A minibinder against an NTF2 fold immunity protein

The surface covered by the binder, on an NTF2 fold immunity protein from Shewanella chilikensis, combined helical segments, strands and loops, with exposed aromatic rings lying among polar and charged side chains. The binder was a helical miniprotein of 72 residues.

Target sequence: MYSSEYFSVLYGFISEMHSWELKYFPLITEASSSDDLEMKESARNELLGIFDKYLTRKERKYGRQVSLSCSEPPEYSPDERVVTVEELKGKVIVVTEQLHGFKNQFRYILHSRGGGWKIDRKDRYSDFEGKWSKVNL

Starting binder: QNHVDLLDPKEREEFLQELLVNIKIIAKEYKLNFTDKQIAEGARLYLKNPTSIAGQIKDTAKAVLDILVRQQ

Co-folded model of the target and the binder:
Amino acid sequence: MYSSEYFSVLYGFISEMHSWELKYFPLITEASSSDDLEMKESARNELLGIFDKYLTRKERKYGRQVSLSCSEPPEYSPDERVVTVEELKGKVIVVTEQLHGFKNQFRYILHSRGGGWKIDRKDRYSDFEGKWSKVNL
Amino acid sequence: QNHVDLLDPKEREEFLQELLVNIKIIAKEYKLNFTDKQIAEGARLYLKNPTSIAGQIKDTAKAVLDILVRQQ
């Protein structure tokens, strides 16, 4: 029913987050006290720019924009594979799986916004609970 | 979830201790049998490369338990 534009939004986000992690992991790891503040502010501002581009506008109190979490190899990877897609009224639900790291299944909920798509929510499937739980982007 | 900044060792240790407590509580609730050593190793593996996947400490604890369950 919808065009596949929401895949471009999802993988654009994944790609820019991947690049952000590649850039900032060594900088955060090697930081000194005086350079830490400028580097942290740059990292946070770039991350917020990515969020503004790809995410719905809402308050997010916790997550990567606060902690500056990043990994080596990056948590976000372009090889994250689509498992299922469900198109609903005004939103699309995309389930993915990681092919690396902890091999999580994620569920991204995208909302239609002004003729385009924005990511609203990310969930993770918990095997021992048998259900989805909200996680940070 | 409160993600620990790598630049504050005291806050990292306090987060780790709180995380371990939550892992044990949730494991008991779901009757998951992991030793303290397994729990500590799983938590350290998770926190070695900090991640944004959990929003609150209970969600982080569940992520660690899922890793432990999957790796058996």

Every structure and binding outcome here came from computation, not experiment. Each candidate was made from, and compared with, the best design so far, called the parent sequence. All swaps were in the binder.

The first candidate was Leu32Tyr + Asn49Phe, both in loops. Leu32 had packed against target Phe128, while Asn49 only grazed target Ser71. The predicted outcome, relative to the parent sequence, was a loss. No reliable binding pose emerged; either aromatic ring may have been too bulky for its place.

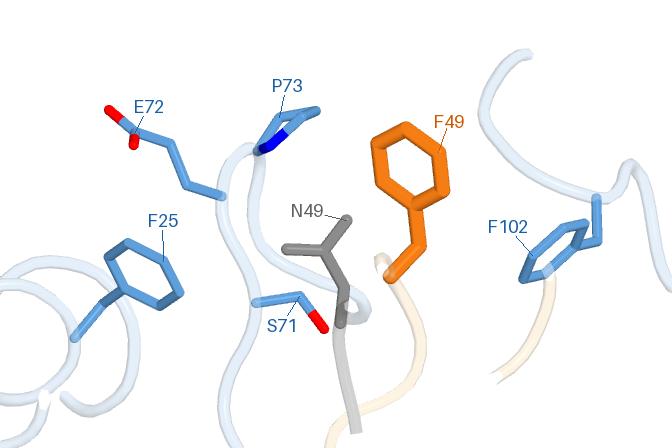
Asn49Phe near target Ser71, Glu72 and Phe102, with the old side chain gray, the new one orange and target residues blue. Dashes in these pictures mark polar contacts in a single prediction; the text follows the consensus of the predictions, so the two can differ.

Gly55Leu + Asp66Glu altered a loop glycine that brushed target Asn136 and a well-connected residue in the third helix. Asp66 had formed a salt bridge with target Arg124 and hydrogen bonds to target Ser126 and the backbone of target Asp127 and Phe128. The modelled binder probably held the target far less tightly, and its placement became uncertain. Glutamate kept the charge, but its extra methylene may have spoiled that geometry; leucine may also have strained the loop.

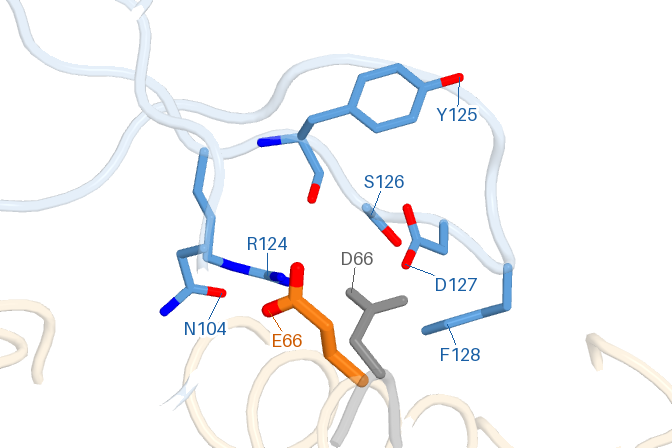
Asp66Glu beside target Arg124, Ser126, Asp127 and Phe128.

Asn49Leu + Gly55Arg replaced the loop residues that lightly touched target Ser71 and Asn136. Given these swaps, the binder was expected to bind worse. No dependable pose was found, perhaps because this loop had little room for larger side chains.

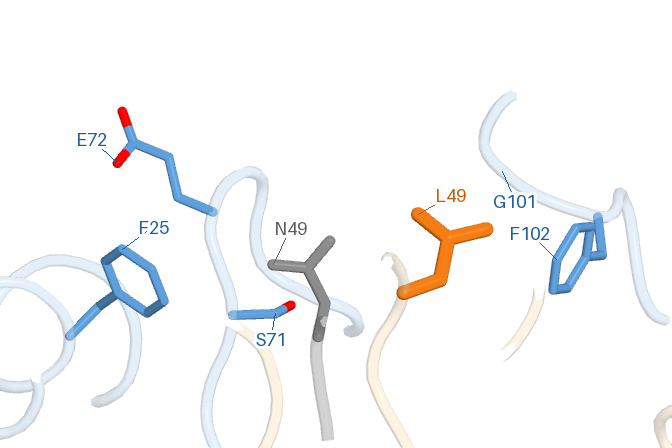
Asn49Leu near target Ser71, Glu72 and Phe102.

In Ile53Tyr + Arg70Glu, the loop isoleucine had lacked a steady partner, whereas Arg70, in the third helix, had made a salt bridge with target Asp127 and a hydrogen bond to the backbone of target Phe102. By prediction, this candidate might well bind far less tightly than the parent sequence. Its position was unresolved, but reversing the charge would plausibly have turned attraction to target Asp127 into repulsion.

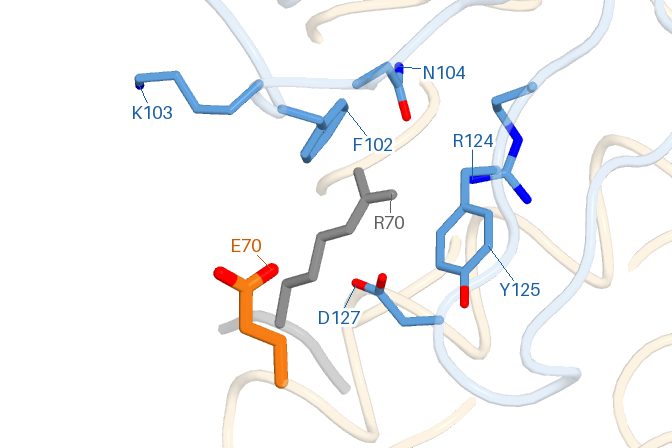
Arg70Glu near target Phe102, Arg124 and Asp127.

Leu6Gln + Leu7Met changed the N-terminal loop, where Leu6 had no regular target contact and Leu7 skimmed target Ile28 and Lys40. Of candidate and parent sequence, the candidate was computed to bind far more weakly. It had no trustworthy pose, and such sparse original contacts did not explain the loss.

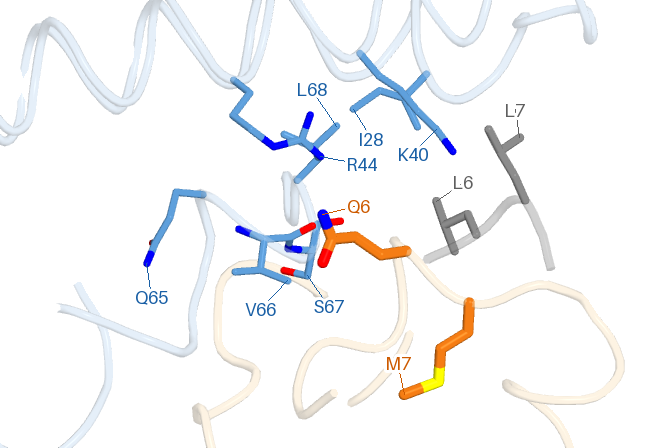
Leu6Gln and Leu7Met near target Ile28, Lys40 and Val66.

Asp5Glu + Ile53Val involved two loop residues, the first grazing target Ser67 and the second without a steady partner. The pair left the predicted interaction about as it was. Glu5 brushed target Ser69, and the backbone of Val53 hydrogen-bonded to target Asn136. These conservative swaps seemed tolerated at the periphery, but were not kept.

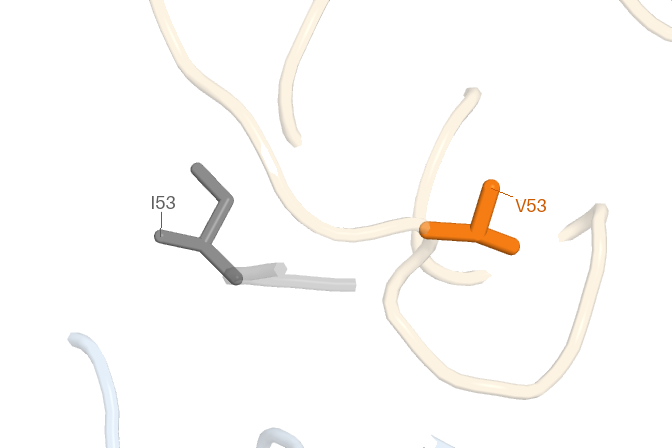
Ile53Val, with no target residue close enough to be drawn.

Tyr46Glu + Leu65Phe changed residues in the second and third helices, which had packed against target Phe102 and Phe128 respectively. The computed outcome was a large loss, with no credible pose. Glutamate would have made a poor neighbor for an aromatic ring, and phenylalanine may have overfilled the space that leucine occupied.

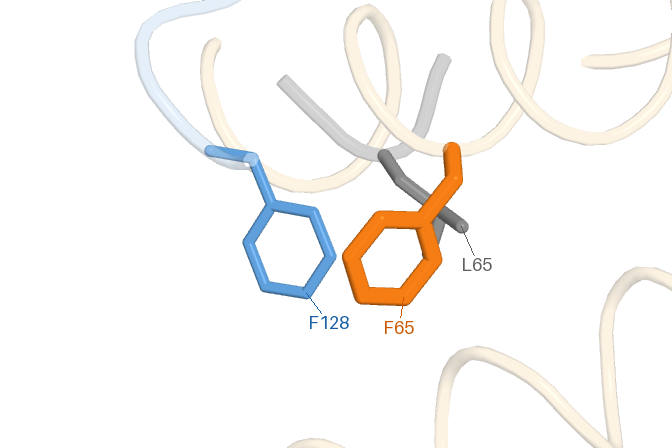
Leu65Phe beside target Phe128.

Ala63Pro + Asp66Ser lay in the third helix, where Ala63 just reached target Arg124 and Asp66 bonded to target Arg124 through Phe128. In the model, the binder probably bound far less tightly, and it could not be placed reliably. Serine could not supply the salt bridge, and proline, lacking an amide hydrogen, may have disrupted the helix.

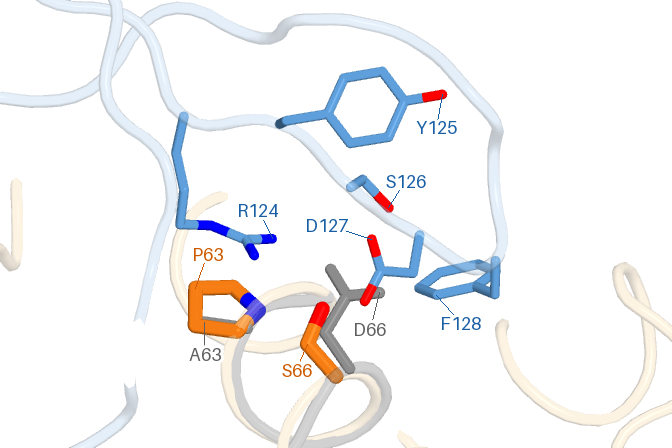
Ala63Pro and Asp66Ser near target Arg124, Ser126 and Asp127.

Ser52Ala + Arg70Glu combined a loop serine that had no lasting contact with the arginine paired to target Asp127. With these swaps, the binder was forecast to bind far worse, again without a settled pose. A large loss with a different companion swap made the charge reversal the likelier cause, although it was never tested alone.

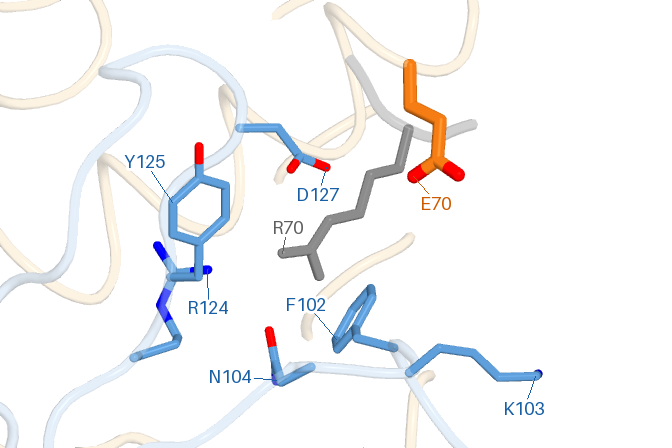
Arg70Glu near target Phe102, Asn104 and Asp127.

Ala54Pro changed a loop residue whose backbone had hydrogen-bonded to target Asn136. Taken alone, this candidate might well bind more tightly, according to the prediction, and it became the parent sequence. The binder shifted: Pro54 kept that bond, added a backbone bond to target Gly63 and packed against target Val66 and Ser67. Binder Asn2 also bonded to target Glu72, and binder Val4 met target Phe25 and Ile28. The proline ring probably stiffened the loop while offering more nonpolar surface.

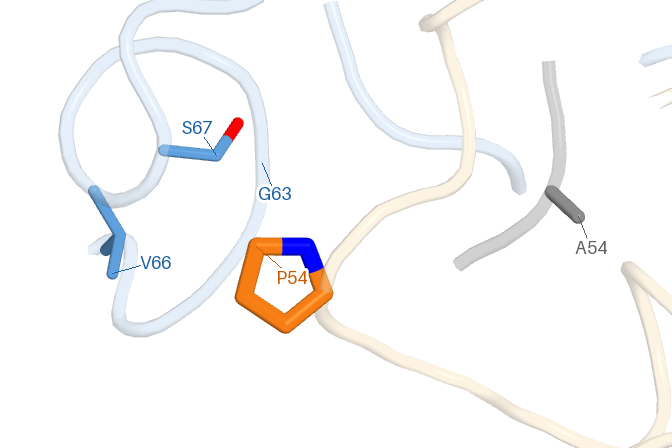
Ala54Pro beside target Gly63, Val66 and Ser67.

His3Gln + Asn49Gly came next. In the new parent sequence, His3 had hydrogen-bonded to target Ser69 and Asn49 had rested on target Phe102. This candidate was the far tighter predicted binder of the two, and both swaps were carried forward. The pose moved again, with Gln3 against target Ser67 and Gly49 bonded backbone to backbone with target Glu72. Binder Asn2 and Val4 lost their contacts, but binder Leu7 settled on target Ile28 and Thr29, and binder Thr51 on target Phe25. Glycine may have let the loop approach more closely, though neither swap could be credited separately.

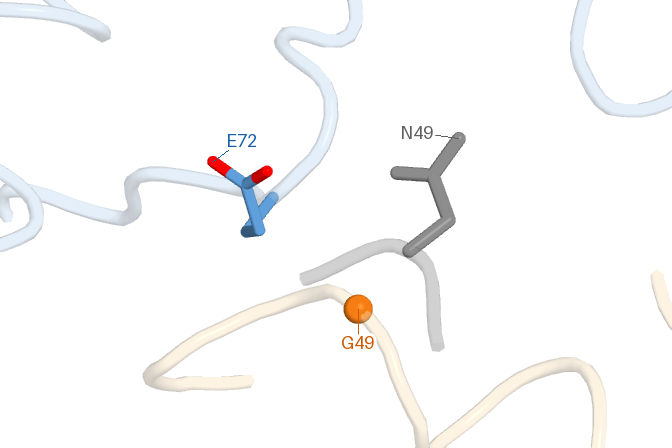
Asn49Gly beside target Glu72.

Pro50Met + Asp59Glu replaced a loop proline that skirted target Ser69, Cys70 and Ser71, and a third-helix aspartate with no steady partner. The pair strengthened the modelled interaction and entered the parent sequence. Met50 still touched only lightly, while Glu59 hydrogen-bonded to target Asn136. Binder Ser52, Ile53 and Gln56 gained contacts with target Ser69, Ser67 and Tyr62, respectively. Glutamate's longer reach, a loop freed from proline's constraint, or both could have been responsible.

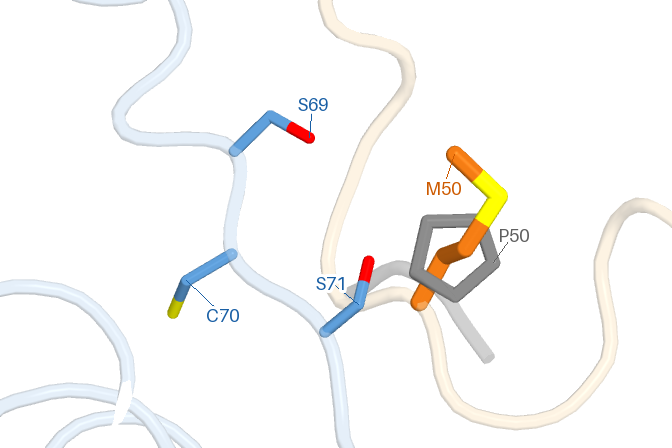
Pro50Met beside target Ser69, Cys70 and Ser71.

Val69Thr altered a third-helix residue at the fringe of target Asp127 and Phe128. The predicted outcome was a wash, and the parent sequence stood. Thr69 packed against target Phe128, suggesting that this edge accepted a more polar side chain of similar shape.

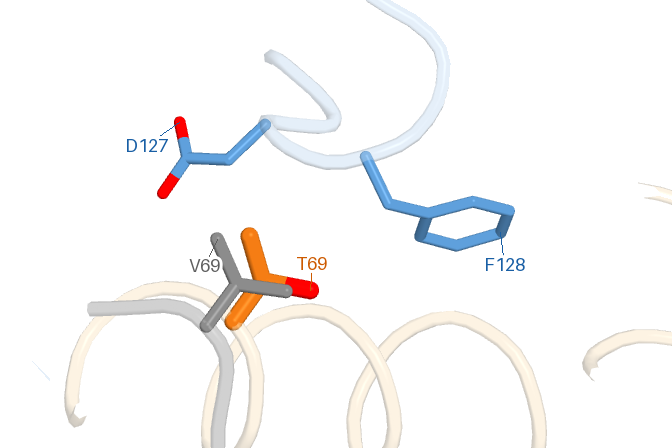
Val69Thr beside target Asp127 and Phe128.

Gly49Gln + Ala63Glu changed the glycine bonded to target Glu72 and the alanine grazing target Arg124. The computed binder probably held on less tightly. Gln49 retained the backbone bond and packed on target Phe102, and Glu63 formed a salt bridge with target Arg124. Despite these and further new bonds, binder Leu45 left target Phe102, binder Ser52 stopped packing on target Ser69, and binder Ile53 lost its bond to target Ser67. The additions may have come at the expense of the loop's fit.

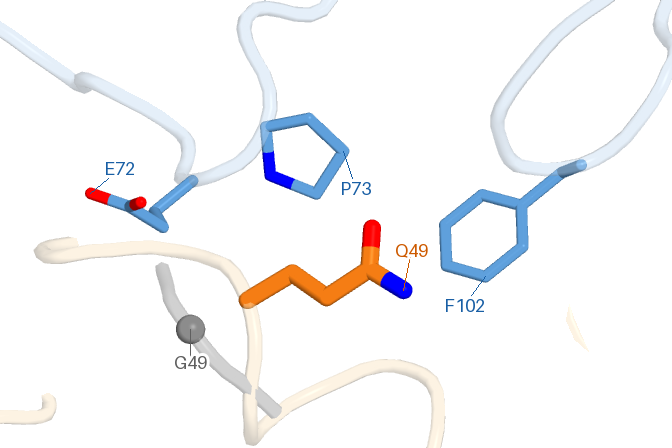
Gly49Gln beside target Glu72, Pro73 and Phe102.

Leu7Ser replaced the leucine now lying on target Ile28 and Thr29. Given serine, the binder was expected to bind worse. Ser7 made no steady contact, and the loop around binder Ser52 traded several interactions. Serine was presumably too small and polar to cover that patch of target helix.

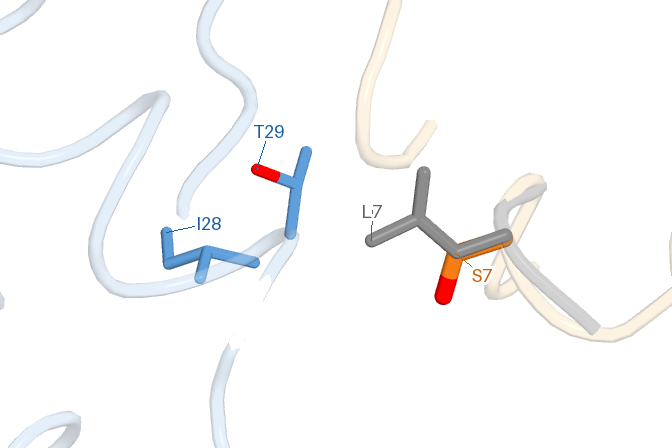
Leu7Ser near target Ile28 and Thr29.

Asn2Glu + Asp66Met changed a residue that brushed target Tyr62 and Ser67, together with the aspartate paired to target Arg124. The prediction was that this candidate might well bind less tightly. Glu2 found no partner, and Met66 packed against target Arg124, Ser126 and Phe128 without a salt bridge or hydrogen bonds. Packing apparently could not replace the polar network.

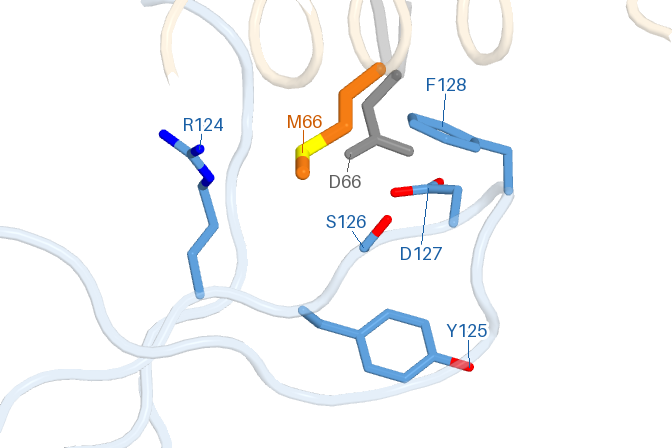
Asp66Met beside target Arg124, Ser126 and Phe128.

Gln3Phe replaced an N-terminal loop residue that by now packed against target Val66. Against the parent sequence, the candidate was predicted to bind far more weakly. Phe3 had no stable contact, and binder Leu7, Ile53 and Gln56 lost their holds on target Ile28, Ser67 and Tyr62. The large nonpolar ring may have unsettled both loops.

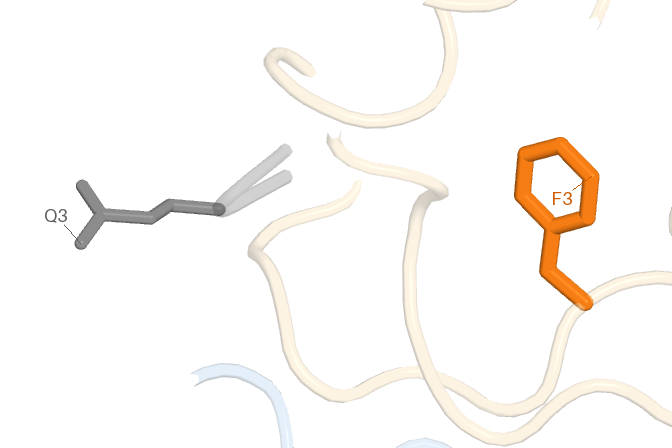
Gln3Phe, with no target residue close enough to be drawn.

The best design was therefore His3Gln + Asn49Gly + Pro50Met + Ala54Pro + Asp59Glu, with a confidently modelled interface and far better predicted binding than the starting binder.

Final binder: QNQVDLLDPKEREEFLQELLVNIKIIAKEYKLNFTDKQIAEGARLYLKGMTSIPGQIKETAKAVLDILVRQQ

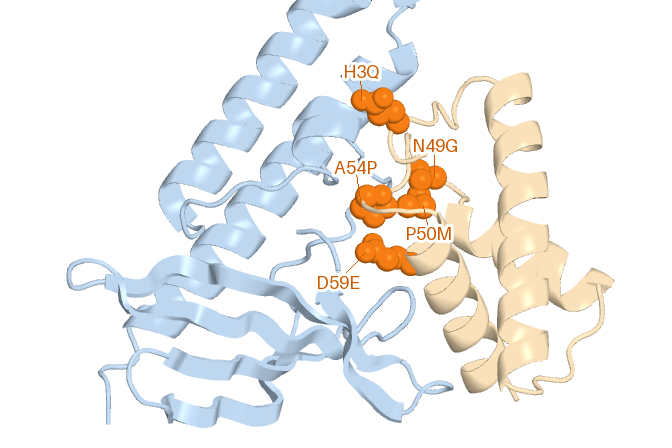
The final complex, with the target pale blue, the binder pale orange and side chains that differ from the start shown as orange spheres.

The predictions favored nonpolar cover for the target's exposed rings: binder Ile26, Tyr30, Leu32 and Leu65 on target Phe128, and binder Leu45, Tyr46 and Ile67 on target Phe102. Beside these, they favored a short acid at binder position 66 for target Arg124 and its neighbors, and arginine at 70 for target Asp127. Binder Lys62, never varied, paired with target Glu129.

They also favored a binder loop fitted largely through backbone bonds to the target stretch from Ser67 to Glu72. That design had glycine at 49, proline at 54, which finally rested on target Arg64, and glutamate at 59 reaching target Asn136; of these, only the proline was tested alone. Near the binder's N terminus, leucine at 7 suited target Ile28 and Thr29, and glutamine at 3 suited target Val66.

The predictions argued against phenylalanine at binder position 3 and serine at 7. On evidence from paired swaps only, they also disfavored replacing Asp66, reversing the charge at 70, and placing bulky side chains at 49 or 55.